The target was an NTF2 fold immunity protein domain-containing protein from Bacteroidota.

Target sequence: MNIEKYTFDSIPDAERTAEETVTEFVIVYNRWAKECHNLIVDDREKLNELTPQGSVARETLKEIYKKYCTSKNRQYHRTGTGYFFYGGTYKGGTAIESCTELYKNEVMIQTEKIKNFSPAKRYLVVKQGQVWKIDGVESLSGNGVWEFDIL

Starting minibinder sequence: MSPEEKARRILELRRRLVEVLRERGPGLDVLREAAEELVSVYAELGLSVDPAEAREIVEEAGLEDPEEFVDAVMNAQNQADARWVKRQRER

This is the structural model for those sequences.
């Protein structure tokens, strides 16, 4: 797993649109998650934070968030032990179904639902300086309500 | 709870879910219910389910395509973790 492969091989930050920010994030995150899943197929402890592979996986995810997301304390593991959140399909598809301007420099971007157990998602994207960054995500629940989701 | 008690509870849960999948088949409601229960019990034990564990259950049940159950488990895990994070932010 190579951090530079995930965070530096795309459209320059100041040239990337809000929509491109969402699609790149989803692609890069899903690739990261797939590599994590592949690492644990034979040995679940390979992604333990104390192993070399677990440390690289954690740092890679931090770099992905740094590139595409606003700076926040995002607690994506329940215990604070560094256990990683696995989600090969958690971010869903990359096709943009809508982009709605909420305020100047603030848009809501909905992506497609692609599988029975991959809900539709919408991303709050804000422009900080010249760079669009994802501030949050919601998933459409079975009862039709948008609920907080984990980036 | 001791590590031995956690392992026993996990083993019993997984055996029961395999039986459910064998007897009722992999309909979407069955997959959702099994996934939610797997995640819920693991959460009580302070654990997260990984994709390999979900695959093992489907394979042991003799079903050909594990990926839909894996998706159900990962979605259930994501929802549970999202609710936990939301509660922490509201404190």
């Amino acid at each position: 797993m190579n951090i530079e492969k995930y965070t530096f091989d795309s459209i320059p930050d100041a040239e990337r649109t809000a929509e491109e920010t969402v699609t790149e994030f989803v692609i890069v995150y899903n690739r990261w998650a797939k590599e994590c899943h592949n690492l644990i197929v034979d040995d679940r402890e390979k992604l333990n934070e104390l192993t070399p592979q677990g440390s690289v996986a954690r740092e890679t995810l931090k770099e992905i968030y740094k590139k595409y997301c606003t700076s926040k304390n995002r607690q994506y593991h329940r215990t604070g032990t560094g256990y990683f959140f696995y989600g090969g399909t958690y971010k869903g598809g990359t096709a943009i179904e809508s982009c709605t301007e909420l305020y100047k420099n603030e848009v809501m971007i909905q992506t497609e639902k692609i599988k029975n157990f991959s809900p539709a998602k919408r991303y709050l994207v804000v422009k900080q300086g010249q760079v669009w960054k994802i501030d949050g995500v919601e998933s459409l629940s079975g009862n039709g309500v948008w609920e907080f989701d984990i980036l | 709870m001791s590590p031995e008690e956690k392992a026993r509870r996990i083993l019993e849960l997984r055996r029961r879910l395999v039986e459910v999948l064998r007897e009722r088949g992999p309909g979407l409601d069955v997959l959702r219910e099994a996934a939610e229960e797997l995640v819920s019990v693991y959460a009580e034990l302070g654990l997260s389910v990984d994709p390999a564990e979900a695959r093992e259950i489907v394979e042991e049940a003799g079903l050909e395509d594990p990926e839909e159950f894996v998706d159900a488990v990962m979605n259930a895990q994501n929802q549970a973790d999202a609710r936990w994070v939301k509660r922490q932010r509201e404190r």

All structures and binding effects described here were computed, and none was measured.

## Design 1: Q77M

Swapping Q77M into helix 4 of the starting binder, the initial template, left predicted affinity about unchanged. Gln77 had only grazed the target's Phe85 and Tyr90, whereas Met77 lay against its Tyr83, and the binder settled in a different position. The new hydrophobic contact apparently offered no net advantage, and the swap was not kept.

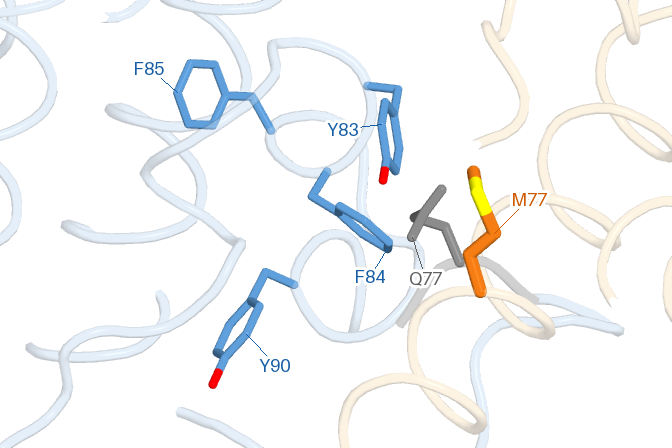
The Q77M swap, with the old side chain in gray, the new one in orange, and target residues Tyr83, Phe84, Phe85 and Tyr90 in blue. Each close-up shows one of several predicted models, with close polar atoms joined by dashes; some don't hold up in repeat predictions, and the text doesn't count them.

## Design 2: R55Y

With R55Y in helix 3, the modelled interaction got stronger. Arg55 had made no lasting contact with the target, but Tyr55 rested on target Val41. Elsewhere, binder Pro51 reached target Ile40 and binder Asn75 hydrogen-bonded to the backbone of target Phe117, while binder Asp50 stopped leaning on target Arg44. An aromatic ring can cover a small hydrophobic side chain more readily than a mobile, charged arginine, which may explain the gain. This design became the template.

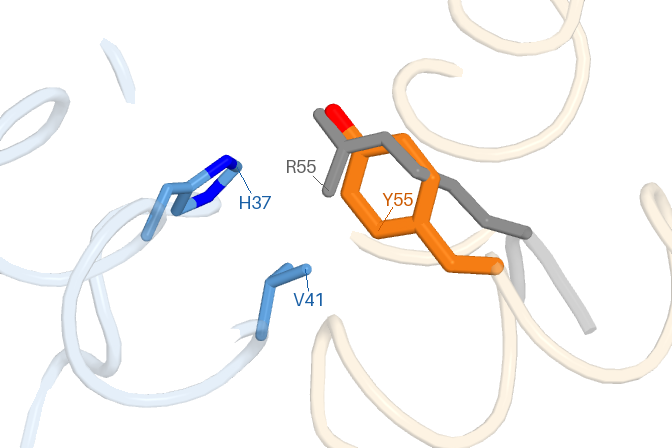
The R55Y swap beside target residues His37 and Val41.

## Design 3: A72E

The helix 4 swap A72E brought a large predicted loss. Ala72 had sat against the ring of target Phe117, and with glutamate there the binder could not be placed reliably. The likely difficulty was forcing a longer, charged side chain into a snug nonpolar contact. The template kept its alanine.

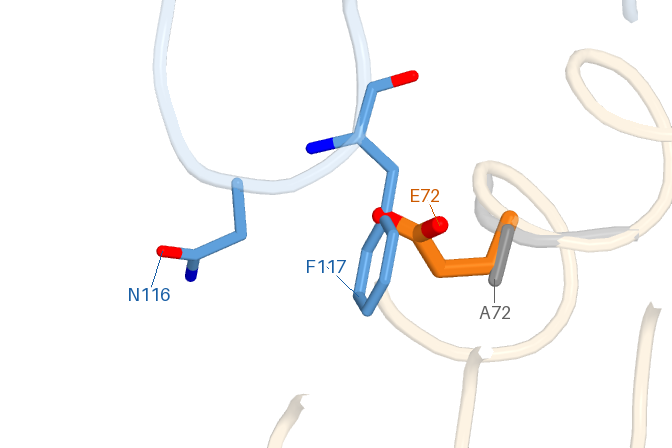
The A72E variant laid onto the template's pose, with target residues Asn116 and Phe117.

## Design 4: A43R

Predicted affinity rose with A43R in helix 2. Neither alanine nor arginine engaged the target consistently, and the contacts that changed were in helix 4. Binder Asn78 gained a hydrogen bond to target Arg78, binder Trp84 met target Tyr76, and binder Arg83 formed a salt bridge with target Glu147, as it had in the starting design. Binder Asn75 lost its hydrogen bond to the target's backbone, and binder Val85 left target Gln75.

The contacts did not show how Arg43 helped, so its effect may have been indirect. It was carried forward, making the template A43R/R55Y.

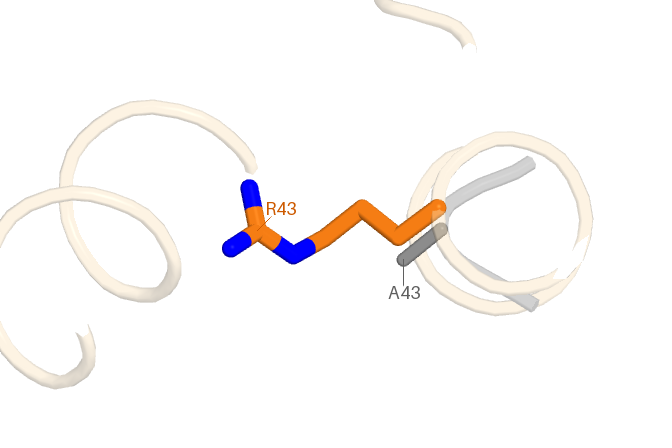
The A43R swap, with no target residue near enough to be drawn.

## Design 5: D71K

Reversing a helix 4 charge with D71K made the design rank far worse. In the template, Asp71 formed a salt bridge with target Lys115, but the variant yielded no dependable bound arrangement. Lysine probably turned an attraction into a repulsion between positive charges. The swap was dropped.

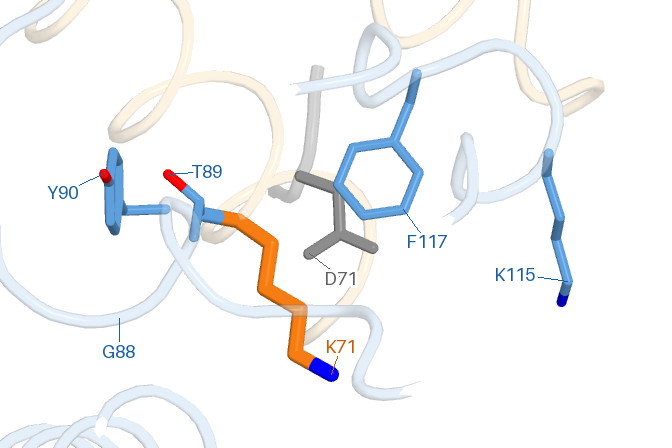
The D71K swap among target residues Gly88, Thr89, Tyr90, Lys115 and Phe117.

## Design 6: S48P

S48P, in the loop between helices 2 and 3, made little difference to predicted affinity. Ser48 had just brushed target Tyr83, while Pro48 made fuller contact with both that residue and target Tyr86. Binder Ala52, however, came away from target Ile40. These changes may have offset each other, and the template stayed as it was.

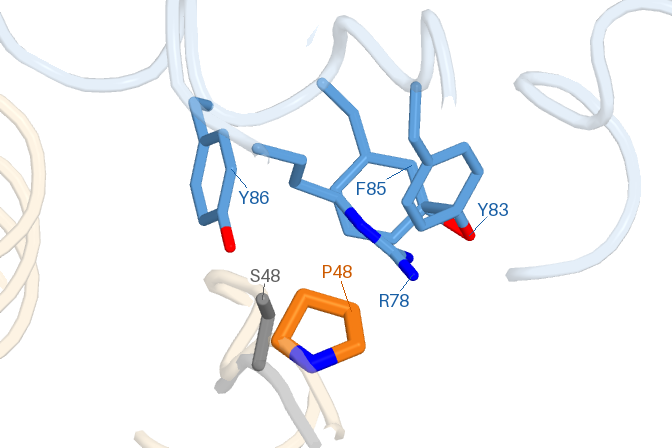
The S48P swap with target residues Arg78, Tyr83, Phe85 and Tyr86.

## Design 7: L28P

The modelled interaction weakened when L28P was introduced in helix 2. Leu28 had covered both Asn116 and Phe117 of the target, whereas Pro28 reached only Asn116. Losing the hydrophobic contact with the ring was the simplest explanation, though proline may also have disturbed the helix. Leucine was retained.

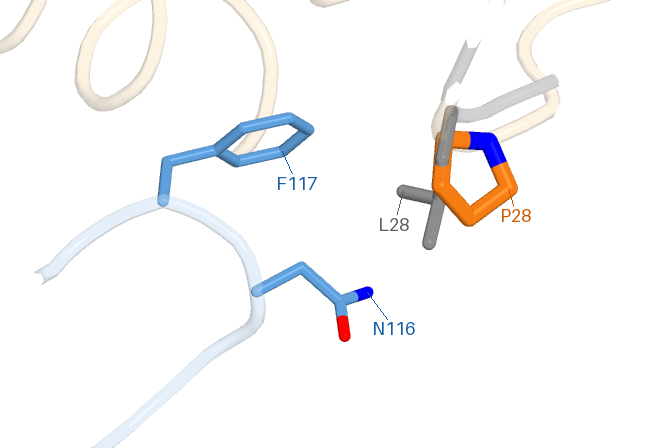
The L28P swap next to target residues Asn116 and Phe117.

## Design 8: A82L

A82L, in helix 4, was expected to reduce affinity greatly. Leucine touched the same target residues as alanine had, Phe148, Asp149 and Ile150, but the binder as a whole moved. Its Glu67 gained a salt bridge with target Lys115, and its Asp71 pressed against target Lys115 and Phe117. In helix 3, Pro51 and Ala52 lost target Ile40, and Glu53 no longer lay against target Arg44.

The bulkier side chain seemed to fit only by levering the binder away from another part of the site. Ala82 stayed in the template.

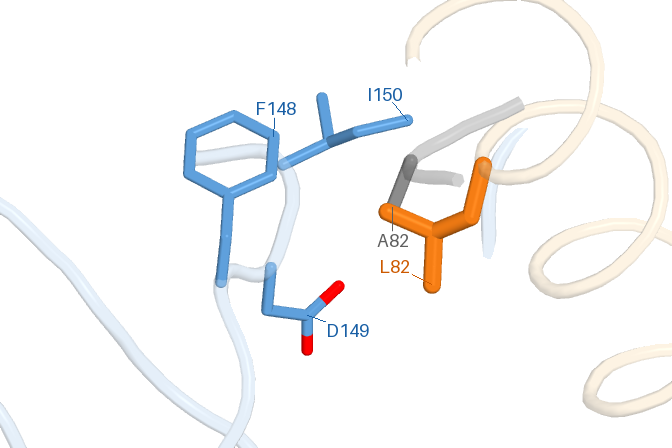
The A82L swap against target residues Phe148, Asp149 and Ile150.

## Design 9: A72D

Predicted affinity fell steeply with A72D in helix 4. Where Ala72 had nestled against target Phe117, aspartate left no trustworthy model of the complex. Being shorter than glutamate did not help, which suggested that a carboxylate was poorly tolerated beside the ring. Both acids are larger than alanine, however, so charge and bulk could not be separated. The swap was discarded.

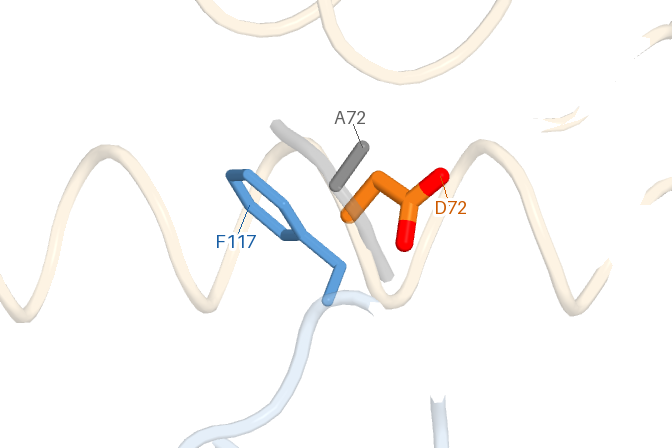
The A72D swap beside target Phe117.

## Design 10: A52F

The design carrying A52F in helix 3 ranked worse than the template. Ala52 had touched target Ile40, whereas Phe52 lay along target Arg44, and binder Glu53 lost its close packing with that arginine. The ring may have been too large for the space by Ile40 and crowded its neighbor instead. It was not carried forward.

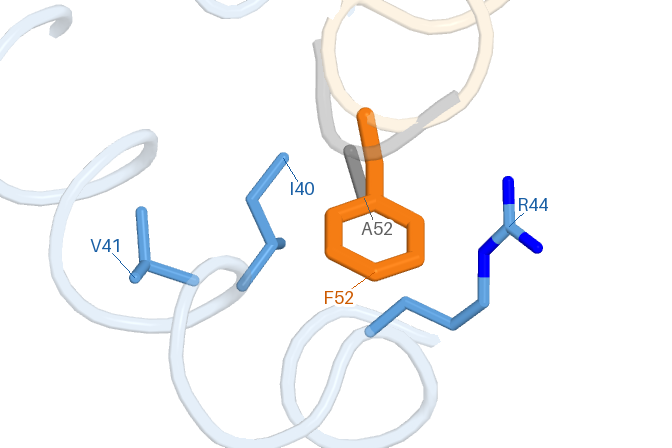
The A52F swap with target residues Ile40, Val41 and Arg44.

## Design 11: E68K

A large predicted loss followed E68K in helix 4. Glu68 had hydrogen-bonded to target Asn116 and rested against target Phe117, but with Lys68 the binder's placement became uncertain. A lysine side chain cannot accept a hydrogen bond as glutamate does, and its charge may have been unwelcome near the target loop bearing Lys115. The template was unchanged.

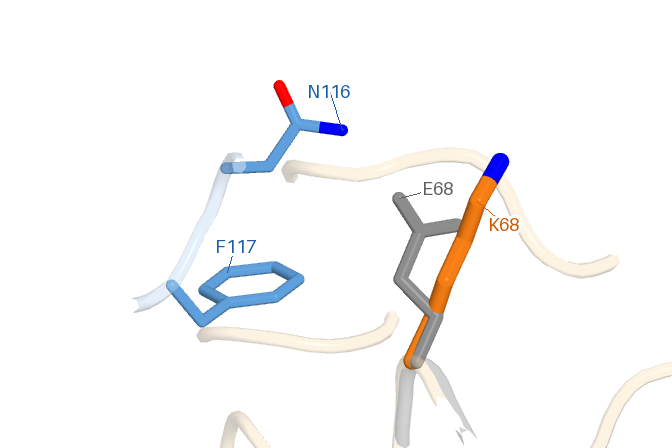
The E68K variant overlaid on the template's pose, with target residues Asn116 and Phe117.

## Design 12: N75M

N75M, in helix 4, was expected to enhance affinity. Asn75 had contacted target Phe117, and Met75 kept that contact while extending to target Pro119. A flexible, nonpolar side chain plausibly suited these rings better than a short amide.

Elsewhere, binder Tyr55 met target His37, and target Lys91 gained a salt bridge with binder Glu67 and a contact with binder Asp71. In exchange, Asp71 lost its salt bridge to target Lys115, binder Asn78 left target Thr89, and binder Ala82 left target Asp149. The template became A43R/R55Y/N75M.

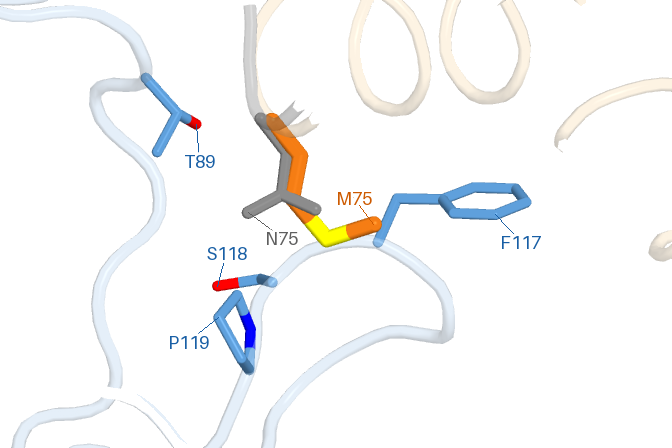
The N75M swap among target residues Thr89, Phe117, Ser118 and Pro119.

## Design 13: D81N

With D81N in helix 4, the modelled interaction got much weaker. Asp81 had lain against target Phe84, while Asn81 instead contacted and hydrogen-bonded to target Tyr83. Binder Trp84 also lost Phe84. Binder Asp71 recovered its salt bridge with target Lys115 but no longer rested on target Lys91, and binder Glu67 lost its bridge to Lys91.

The new hydrogen bond apparently did not compensate, although the contacts did not clearly account for so large a loss. Aspartate was kept.

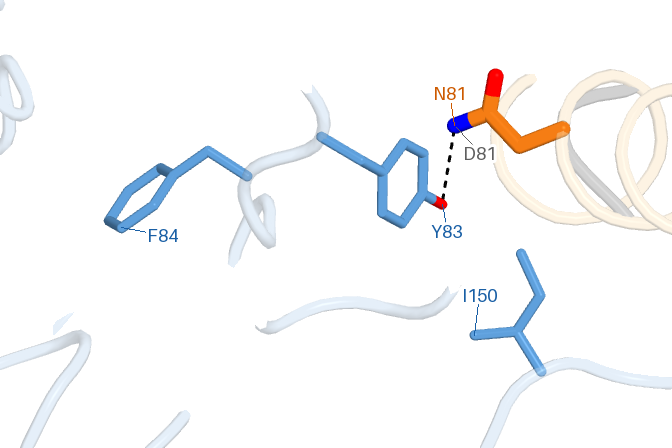
The D81N swap near target residues Tyr83, Phe84 and Ile150.

## Design 14: P51T

Predicted affinity fell with P51T at the start of helix 3. Pro51 had fitted among the target's His37, Ile40, Val41 and Tyr86, whereas Thr51 touched only its His37 and Gly87. Farther away, binder Asp81, Trp84 and Val85 all lost target Phe84. Proline's rigid, nonpolar ring probably filled this patch better and helped seat the rest of the binder. The swap was set aside.

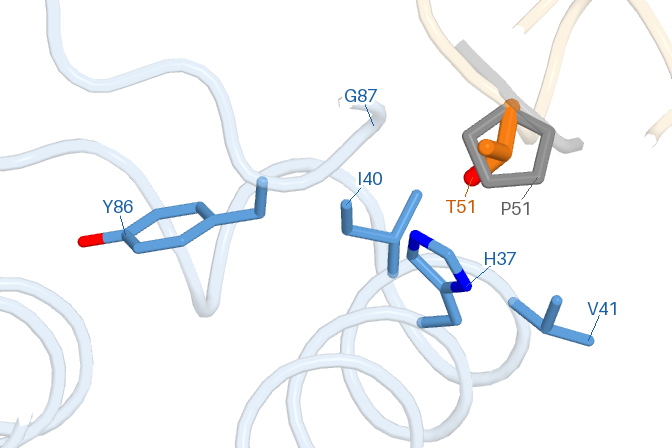
The P51T swap with target residues His37, Ile40, Val41, Tyr86 and Gly87.

## Design 15: L28K

The helix 2 swap L28K ranked far worse than the template. Lys28 still reached target Asn116 and Phe117, as leucine had, but binder Glu67 and Asp71 lost their salt bridges with target Lys91. Together with L28P, this suggested that the position needed a nonpolar side chain long enough to cover Phe117. Leu28 remained.

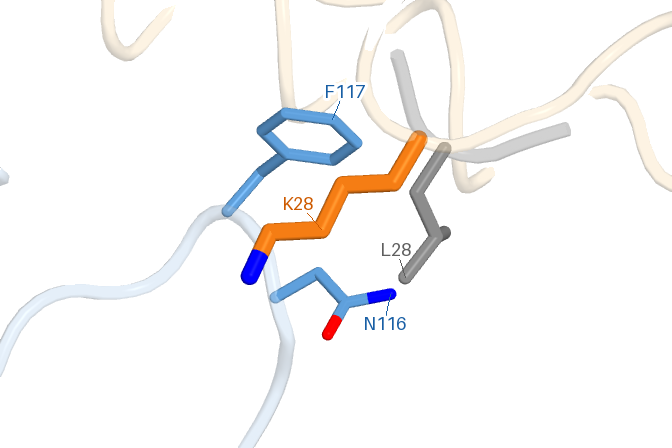
The L28K swap alongside target residues Asn116 and Phe117.

## The resulting binder

The best design overall was design 12, carrying A43R/R55Y/N75M. It ranked far better than the starting binder, and its interface was predicted with confidence.

Final sequence: MSPEEKARRILELRRRLVEVLRERGPGLDVLREAAEELVSVYRELGLSVDPAEAYEIVEEAGLEDPEEFVDAVMMAQNQADARWVKRQRER

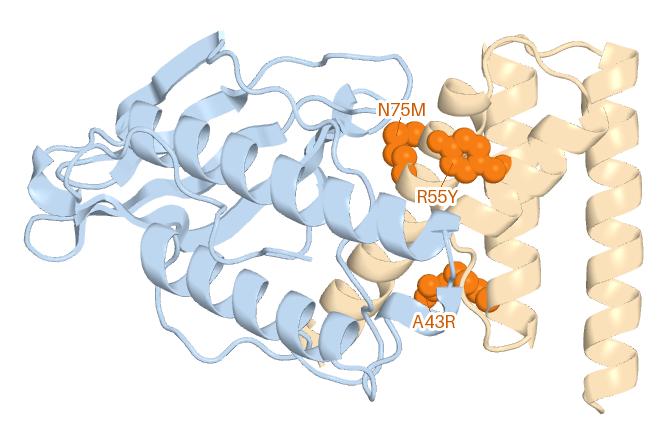
The final complex, with the target in pale blue, the binder in pale orange, and the side chains changed by A43R/R55Y/N75M as orange spheres.

## What the predictions favored

Around target Phe117, the predictions favored a largely nonpolar enclosure: leucines at binder positions 28 and 31, a small alanine at 72, and a methionine at 75 reaching target Pro119. Nearby they favored acidic binder residues, with Glu68 hydrogen-bonding to target Asn116, and Glu67 and Asp71 pairing with target Lys91. Lysine at 28, 68 or 71, or an acid at 72, brought large predicted losses, and proline at 28 was also unfavorable.

Against the target helix bearing His37, Ile40 and Val41, the preferred binder residues were a rigid Pro51, a small Ala52 and an aromatic Tyr55. Threonine at 51 and phenylalanine at 52 both ranked worse. Farther along helix 4, the models preferred aspartate to asparagine at 81, beside target Phe84, and alanine to leucine at 82, against target Phe148 and Ile150. Binder Arg43 was favored without any clear role at the interface, whereas added contact with target Tyr83, from binder position 48, 77 or 81, never produced a predicted gain.